# Designing a minibinder along the exposed strands of an acyltransferase

This site on an acyltransferase from Actinomycetota poses a problem of backbone and side chain together. Its exposed strand edges offer hydrogen bonds to a chain that lies in register with them, while the aromatic and aliphatic groups alongside call for nonpolar cover. Charged residues border the same surface.

Target sequence: MSAGLFGETLEPLAGWTLRFGDNCSIGRNSFFVSRLSIDVGDDVTMGPNIYVTDHNHRYDDVSIPIKQQWMTEAPVVIGAGSWLGAGAVILPGARLGRNTVVAAGSVVTAGDYADFAVLAGVPAKVVRQHTTEGWKRPDS

Starting binder: MLSLSLKKAKSVKKAEKELKKSLKDLELKVENPKNMKVYLEPHPGDKDKWSLVLQIEDDVKLKKR

Predicted structure:
Amino acid sequence: MSAGLFGETLEPLAGWTLRFGDNCSIGRNSFFVSRLSIDVGDDVTMGPNIYVTDHNHRYDDVSIPIKQQWMTEAPVVIGAGSWLGAGAVILPGARLGRNTVVAAGSVVTAGDYADFAVLAGVPAKVVRQHTTEGWKRPDS
Amino acid sequence: MLSLSLKKAKSVKKAEKELKKSLKDLELKVENPKNMKVYLEPHPGDKDKWSLVLQIEDDVKLKKR
Repeated sequence: MSAGLFGETLEPLAGWTLRFGDNCSIGRNSFFVSRLSIDVGDDVTMGPNIYVTDHNHRYDDVSIPIKQQWMTEAPVVIGAGSWLGAGAVILPGARLGRNTVVAAGSVVTAGDYADFAVLAGVPAKVVRQHTTEGWKRPDS
Repeated sequence: MLSLSLKKAKSVKKAEKELKKSLKDLELKVENPKNMKVYLEPHPGDKDKWSLVLQIEDDVKLKKR
């Protein structure tokens, strides 16, 4: 067992990690680009043309070209049972709960998205949410 | 479960050695592994920085538990 508490951060204990649970399906022309952690749970279904990344260029320093700026990294989690529609983009720091739906063409930015949320748009927002009272829109 | 894990490395050559170890399990956990490519993508301006890329060229299904 790793001793990550002494001189190591927990996220880089294994370096770069890209993990998929069992029984996942991934459509053609999809890319997973990892420098830190992309964690996909069991029973996840993805359509074609999916793009998932856990890092971006910084662009805060306007005095140098963006390609020379240090990367930002944040973990990505796609909870078990989730469904990503065709063309979905999952960006660094997106943490999707279980059985979430990402509508086709959506771009999911950093944030914690609850179990059973339906996300849509660019940037994606929760448009439906299952609760103990059934399906709800977030403003109701 | 399919897991591709790379330790941080000072060079692309060392990172590629770790990737080769991880790839041995790929064919055991994927129903159609020839539809996948795994490679390292270097960053501009820094030969010691790279990303792990998993590219799905055609539909892929991971095995059940």

The starting minibinder, our first baseline, grips the site with extended segments. Its N-terminal loop follows target Trp16 to Phe20, its central strand follows target Asn29 to Arg35, and its C-terminal stretch follows target Asn23 to Ile26. All structures here are predictions, and every verdict on binding comes from scoring them, not from measurement.

## Ile56→Gln

Binder Ile56, in the central strand, rests against target Ile26 and Ser30 and pairs its backbone with Asn29 and Ser30. With glutamine, the predicted effect is strongly negative. The backbone bonds survive, but the side chain meets target Arg28 instead, the pose shifts, and binder Val60 loses its pairing with Ile26. A polar amide probably cannot replace this nonpolar anchor.

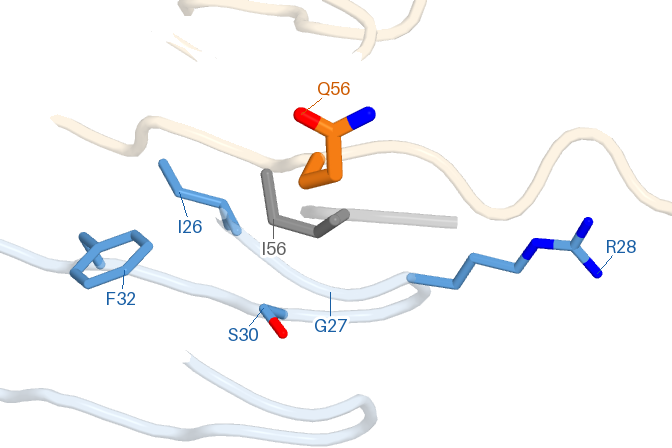
Ile56→Gln near target Ile26, Arg28 and Ser30, with the old side chain gray, the new one orange and target residues blue. Throughout, dashed lines are the polar contacts of just the one model drawn; the text follows the consensus of the predictions, so the two can differ.

## Leu52→Ser

In the same strand, binder Leu52 contacts target Leu18 and shares backbone hydrogen bonds with Ser34. Serine has a large negative effect on predicted binding. It keeps the pairing and touches target Trp16 in place of Leu18. A small hydroxyl group likely gives this greasy patch too little cover.

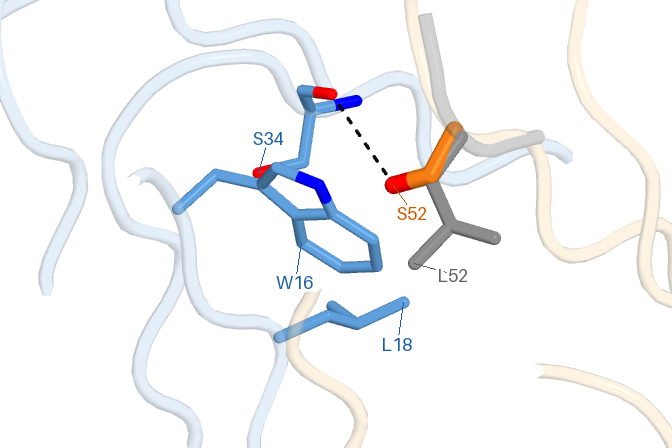
Leu52→Ser with target Trp16, Leu18 and Ser34.

## Lys8→Pro

Binder Lys8, in the N-terminal loop, only grazes target Gly15 and Trp16. The predicted effect of proline is neutral, and the baseline stays. Proline merely brushes target Leu13, suggesting that neither side chain contributes much in this pose.

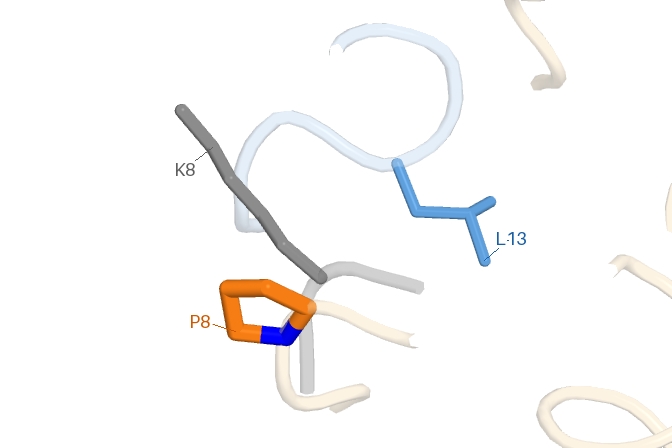
Lys8→Pro near target Leu13, with the old binder laid onto the new pose.

## Leu52→Phe

This variant puts an aromatic ring in place of the binder leucine that meets target Leu18. The predicted effect is negative. Phenylalanine reaches both Trp16 and Leu18 and stays paired with Ser34, so the contacts alone do not explain the result. The rigid ring may fit the space poorly.

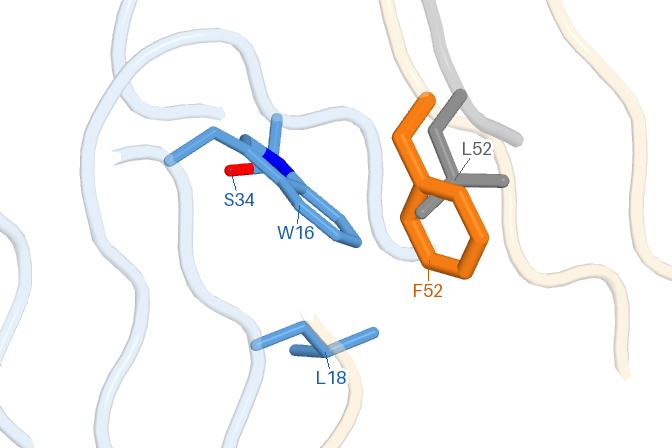
Leu52→Phe beside target Trp16, Leu18 and Ser34.

## Leu4→Gln

Binder Leu4 engages target Leu18 through both backbone and side chain. Glutamine proves negative for predicted binding. It finds no lasting contact, the pose moves, and binder Leu2 comes away from target Phe20. Leucine's nonpolar packing probably holds this stretch in register.

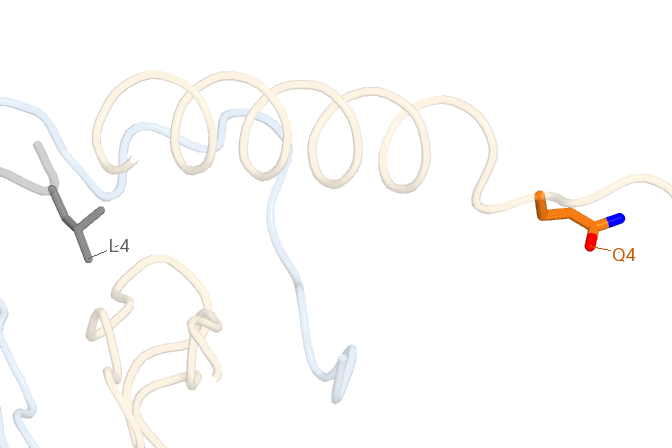
Leu4→Gln, with the old binder laid onto the new pose and no target residue close enough to draw.

## Leu52→Tyr

Here tyrosine replaces binder Leu52, the neighbor of target Leu18 and backbone partner of Ser34. The change has a negative predicted effect. Tyrosine lies against target Trp16, while binder Trp50 loses that contact and binder Lys63 unpairs from target Asn23. As with phenylalanine, ring bulk is a plausible cause.

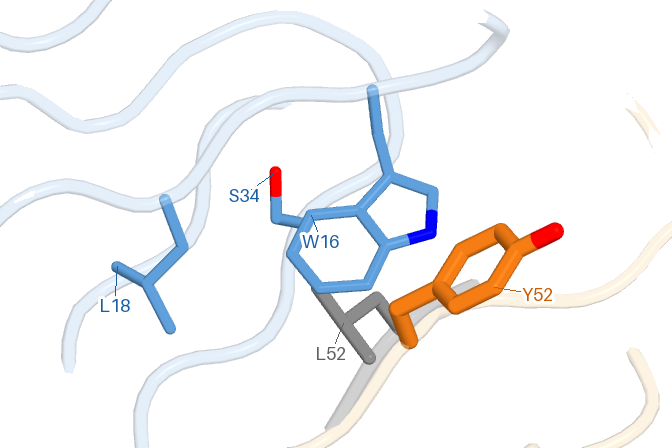
Leu52→Tyr alongside target Trp16, Leu18 and Ser34.

## Leu52→Val

Valine shortens the binder side chain facing target Leu18 and moves its branch next to the backbone. The predicted effect is positive, and this variant becomes the baseline. Val52 keeps the Ser34 pairing and meets target Trp16, as binder Leu4 and Leu19 now do. Binder Leu6 gives up its backbone bond to Trp16 and reaches target Leu13.

Serine and tyrosine also traded Leu18 for Trp16, so that switch cannot explain the gain. More likely, valine succeeds by being compact, nonpolar and well suited to a strand.

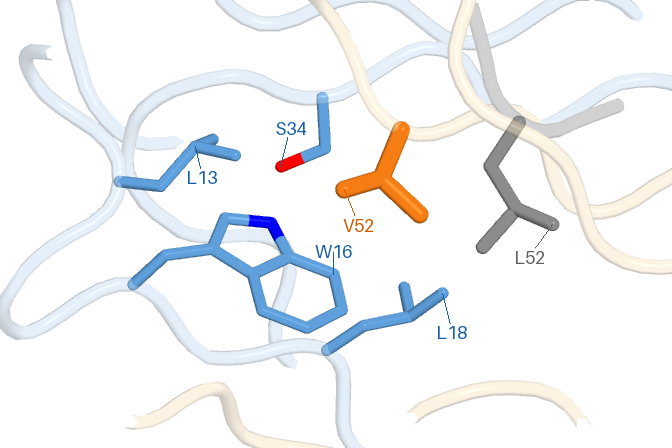
Leu52→Val among target Leu13, Trp16, Leu18 and Ser34.

## Asp59→Pro

Binder Asp59, in the loop after the central strand, hydrogen-bonds to the backbone of target Arg28. For proline, the predicted effect is negative. The ring rests on Arg28 without that bond, and a new pairing between binder Glu57 and target Asn29 apparently fails to compensate.

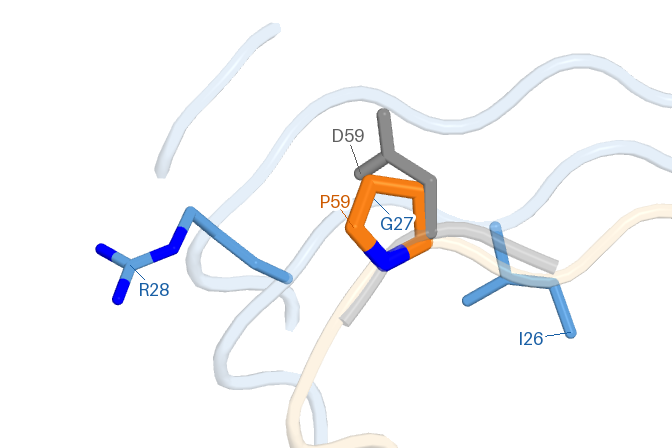
Asp59→Pro near target Ile26, Gly27 and Arg28.

## Ser5→Lys

Binder Ser5 makes only glancing contact with target Trp16 and Thr17. Lysine brings a positive predicted effect and joins Val52 in the baseline. It hardly touches Trp16 itself, but the surrounding loop rearranges: binder Leu6 leaves target Leu13 for Leu5 and Pro12, and binder Lys8 meets target Glu11. The benefit therefore seems indirect, and it comes despite binder Leu54 losing touch with target Leu18.

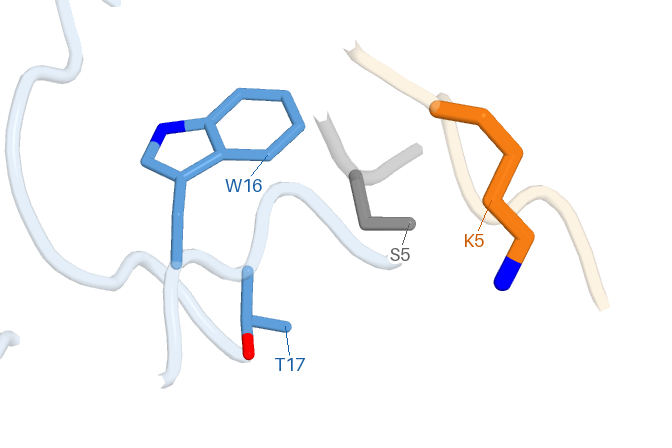
Ser5→Lys beside target Trp16 and Thr17.

## His43→Trp

In this baseline, binder His43 sits in a loop against target Met71. The predicted effect of tryptophan is sharply negative. It still contacts Met71, and little else changes, so the contacts leave the size of the drop unexplained. The larger ring may be hard to accommodate.

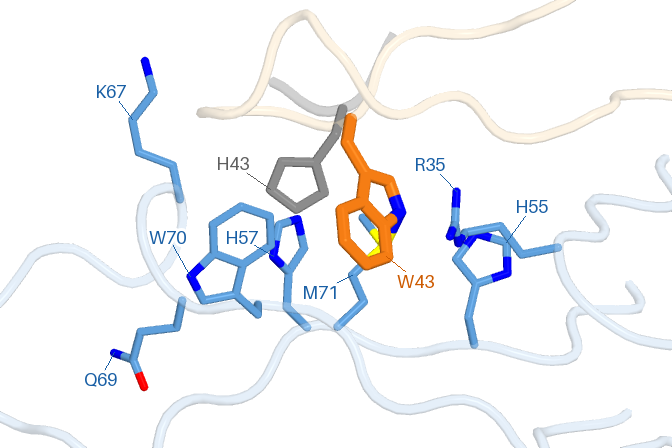
His43→Trp with target Arg35, Trp70 and Met71 among its neighbors.

## Leu2→Val

Near the binder's N-terminus, Leu2 pairs with the backbone of target Phe20 and packs against that residue. Valine's predicted effect is negative. The hydrogen bonding remains but the packing disappears, presumably because valine is too short.

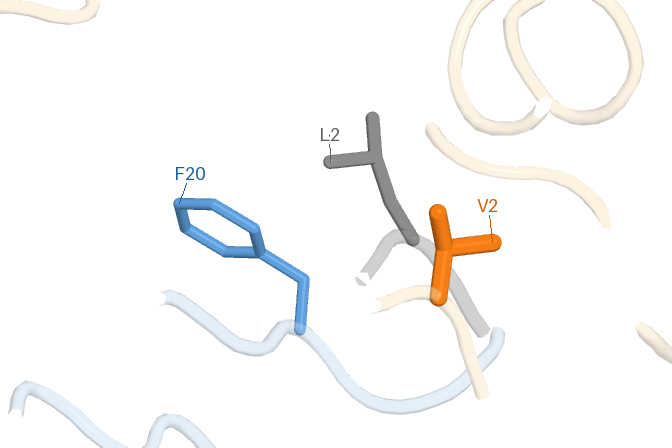
Leu2→Val next to target Phe20.

## Leu6→Gln

Binder Leu6 nestles among target Leu5, Pro12 and Trp16. Substituting glutamine is strongly negative for predicted binding. Gln6 touches Trp16 and pairs with its backbone, but loses the other partners. The pose shifts, and binder Lys8 and Ala9 release target Glu11 and Leu10. A nonpolar side chain here probably secures the loop.

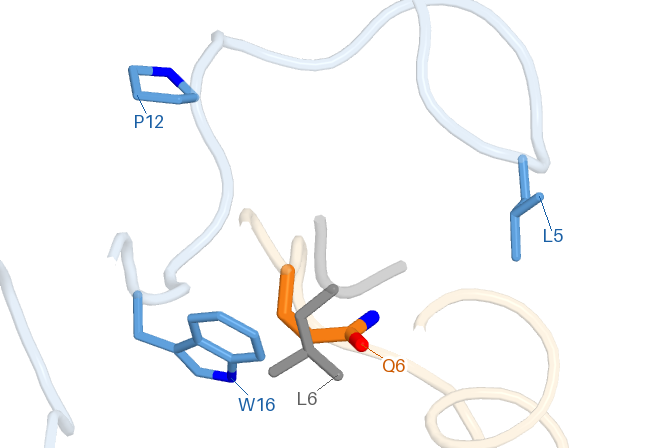
Leu6→Gln among target Leu5, Pro12 and Trp16.

## Ala9→Gln

Farther along that loop, binder Ala9 pairs its backbone with target Leu10. A large negative effect is predicted for glutamine. The residue no longer holds any contact, and binder Leu6 loses target Leu5 and Pro12. Close backbone approach may require a small side chain.

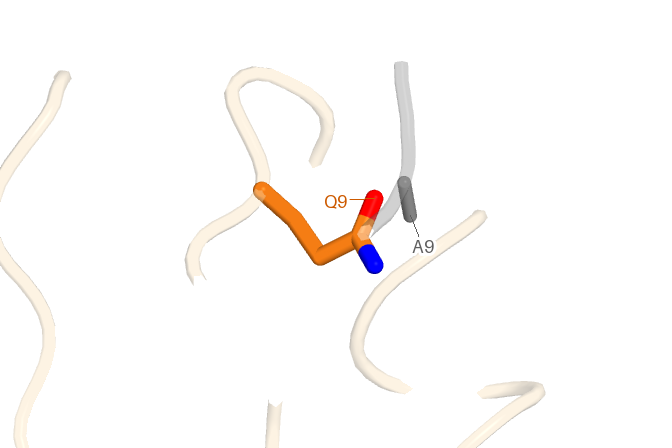
Ala9→Gln, with the old binder laid onto the new pose and no target residue near enough to show.

## Ser3→Glu

Binder Ser3 lies between leucines that pair with the target, and only skims target Leu18 and Arg19. With glutamate the predicted effect is heavily negative. It brushes those residues and Thr17 without forming a salt bridge to Arg19. Binder Leu6 loses target Leu5, but the contacts offer no clear reason for so large a loss.

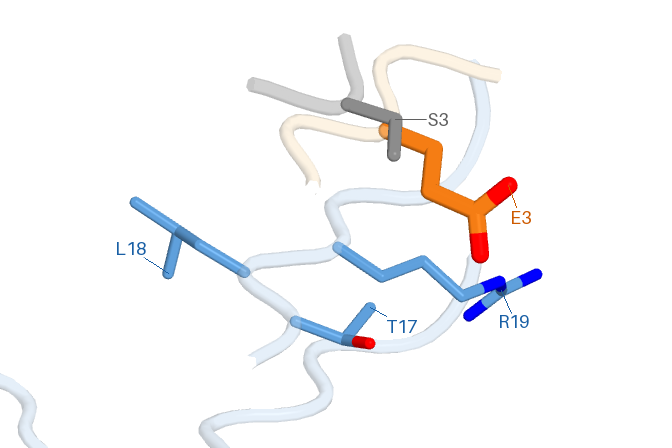
Ser3→Glu near target Thr17, Leu18 and Arg19.

## Ser51→Thr

In the central strand, binder Ser51 touches target Arg35 and hydrogen-bonds to target His55. Threonine adds just a methyl group, yet its predicted effect is strongly negative. It contacts target Val33, Ser34 and Arg35 but loses the His55 bond. The methyl may keep the hydroxyl from pointing toward its partner.

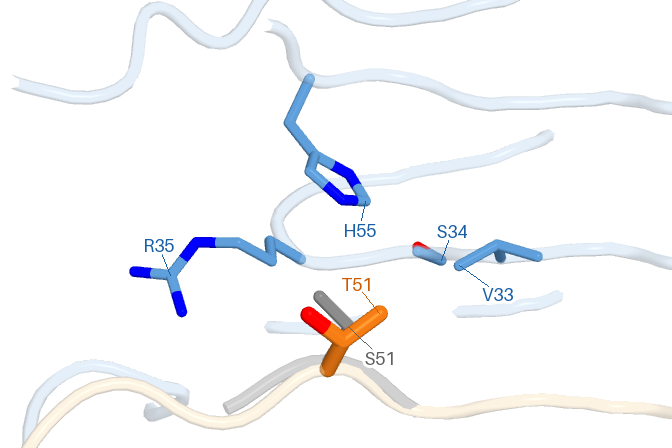
Ser51→Thr with target Val33, Ser34, Arg35 and His55.

## His43→Asp

This variant replaces the binder ring resting on target Met71 with a carboxylate. The predicted effect is large and negative. Asp43 forms a salt bridge with target Arg35 but leaves Met71, and binder Leu6 and Lys8 also lose contacts. Since tryptophan kept Met71 and still fared badly, histidine's particular size and polarity may both matter.

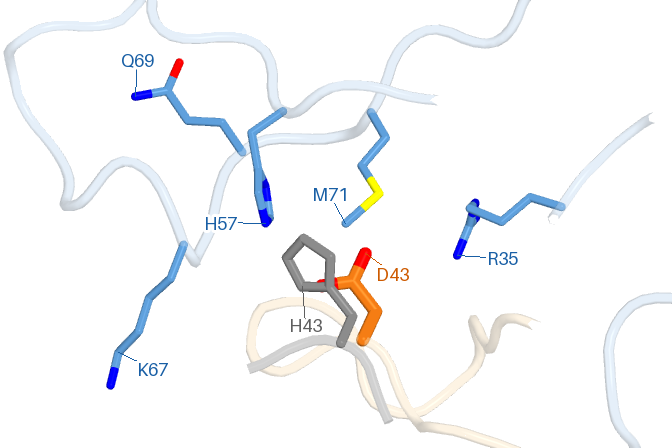
His43→Asp near target Arg35, Lys67 and Met71.

## Lys5→Arg

Binder Lys5 has only a faint contact with target Trp16, and arginine preserves its charge. The change is strongly negative in the prediction. Arg5 settles against target Thr17, while binder Leu6 loses target Leu5 and Pro12. Charge alone therefore cannot explain lysine's advantage over serine; the loop arrangement that accompanies lysine may count for more.

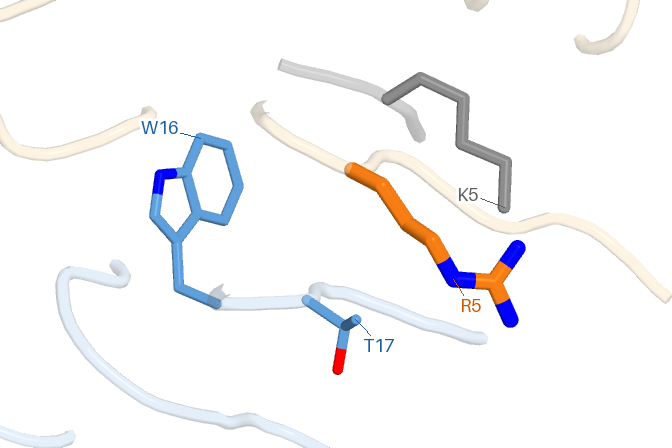
Lys5→Arg beside target Trp16 and Thr17.

## Asp59→Asn

Asparagine removes the charge from binder Asp59, which bonds to the backbone of target Arg28. The predicted effect is negligible, and aspartate stays in the baseline. Asn59 makes the same bond. Taken with the proline variant, this suggests that the hydrogen bond matters more than the charge.

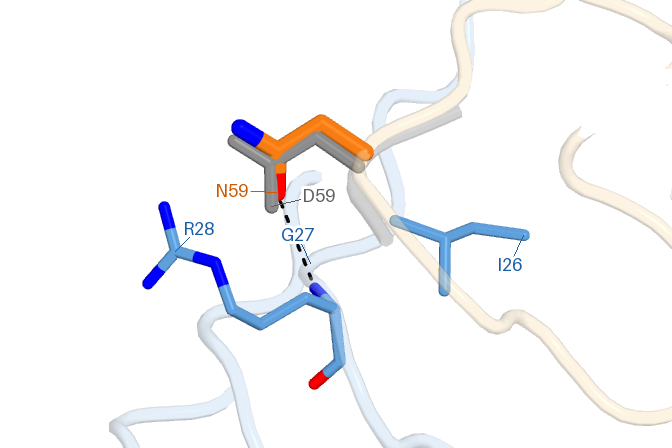
Asp59→Asn with target Ile26, Gly27 and Arg28.

## Leu2→Ala

This change trims binder Leu2, which lies against target Phe20, to a methyl group. Its effect on predicted binding is negative. Like valine, alanine keeps the backbone pairing and loses the packing, supporting the idea that this position needs leucine's reach. Binder Leu6 also slips from target Leu5 and Pro12.

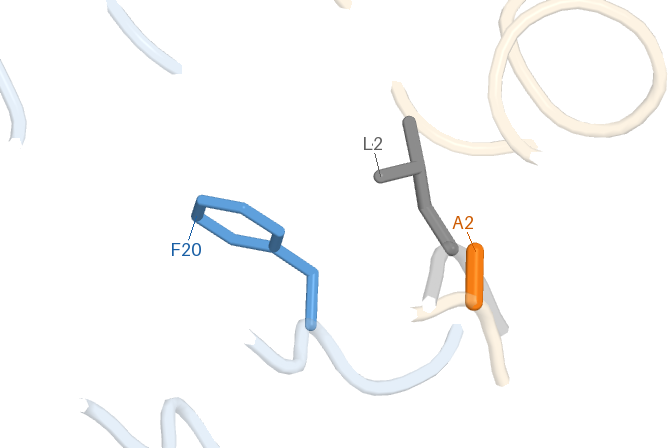
Leu2→Ala next to target Phe20.

## What this target asks of a binder

The best design carries Leu52→Val and Ser5→Lys. Its predicted binding is far better than that of the start, and its interface is modelled with confidence.

Final binder: MLSLKLKKAKSVKKAEKELKKSLKDLELKVENPKNMKVYLEPHPGDKDKWSVVLQIEDDVKLKKR

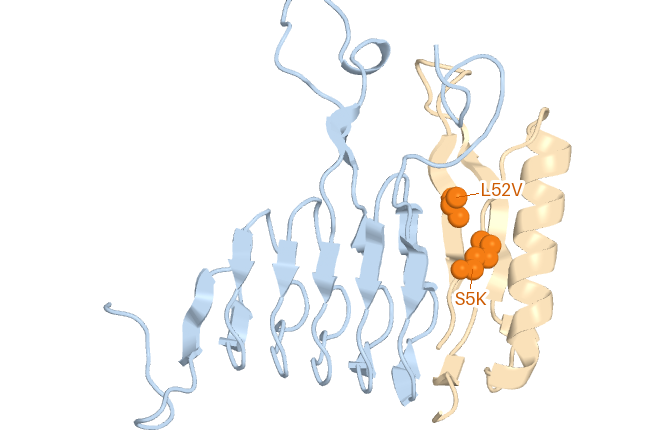
The final complex, with the target pale blue, the binder pale orange and side chains that differ from the start shown as orange spheres.

The predictions favor extended backbone pairing supported by nonpolar side chains of the right size. In the binder's N-terminal loop, that means leucine at position 2 against target Phe20, at 4 against target Leu18, and at 6 among target Leu5, Pro12 and Trp16. Binder Ser3, Lys5 and Ala9 are best kept, although their side chains touch little.

In the central strand, the models prefer a compact valine at binder position 52 beside target Trp16 and isoleucine at 56 against target Ile26. Binder Leu54, Val60 and Leu62 also pair with the target, but their side-chain needs remain untested. The favored polar residues are binder Ser51 for target His55, aspartate or asparagine at 59 for the backbone of target Arg28, and His43 against target Met71.

The predictions disfavor glutamine at the nonpolar anchors, rings or serine at binder position 52, shorter side chains at 2, and proline at 59. Acidic residues at 3 or 43 fare poorly despite nearby target arginines, and even conservative changes at 5 and 51 carry a large predicted cost.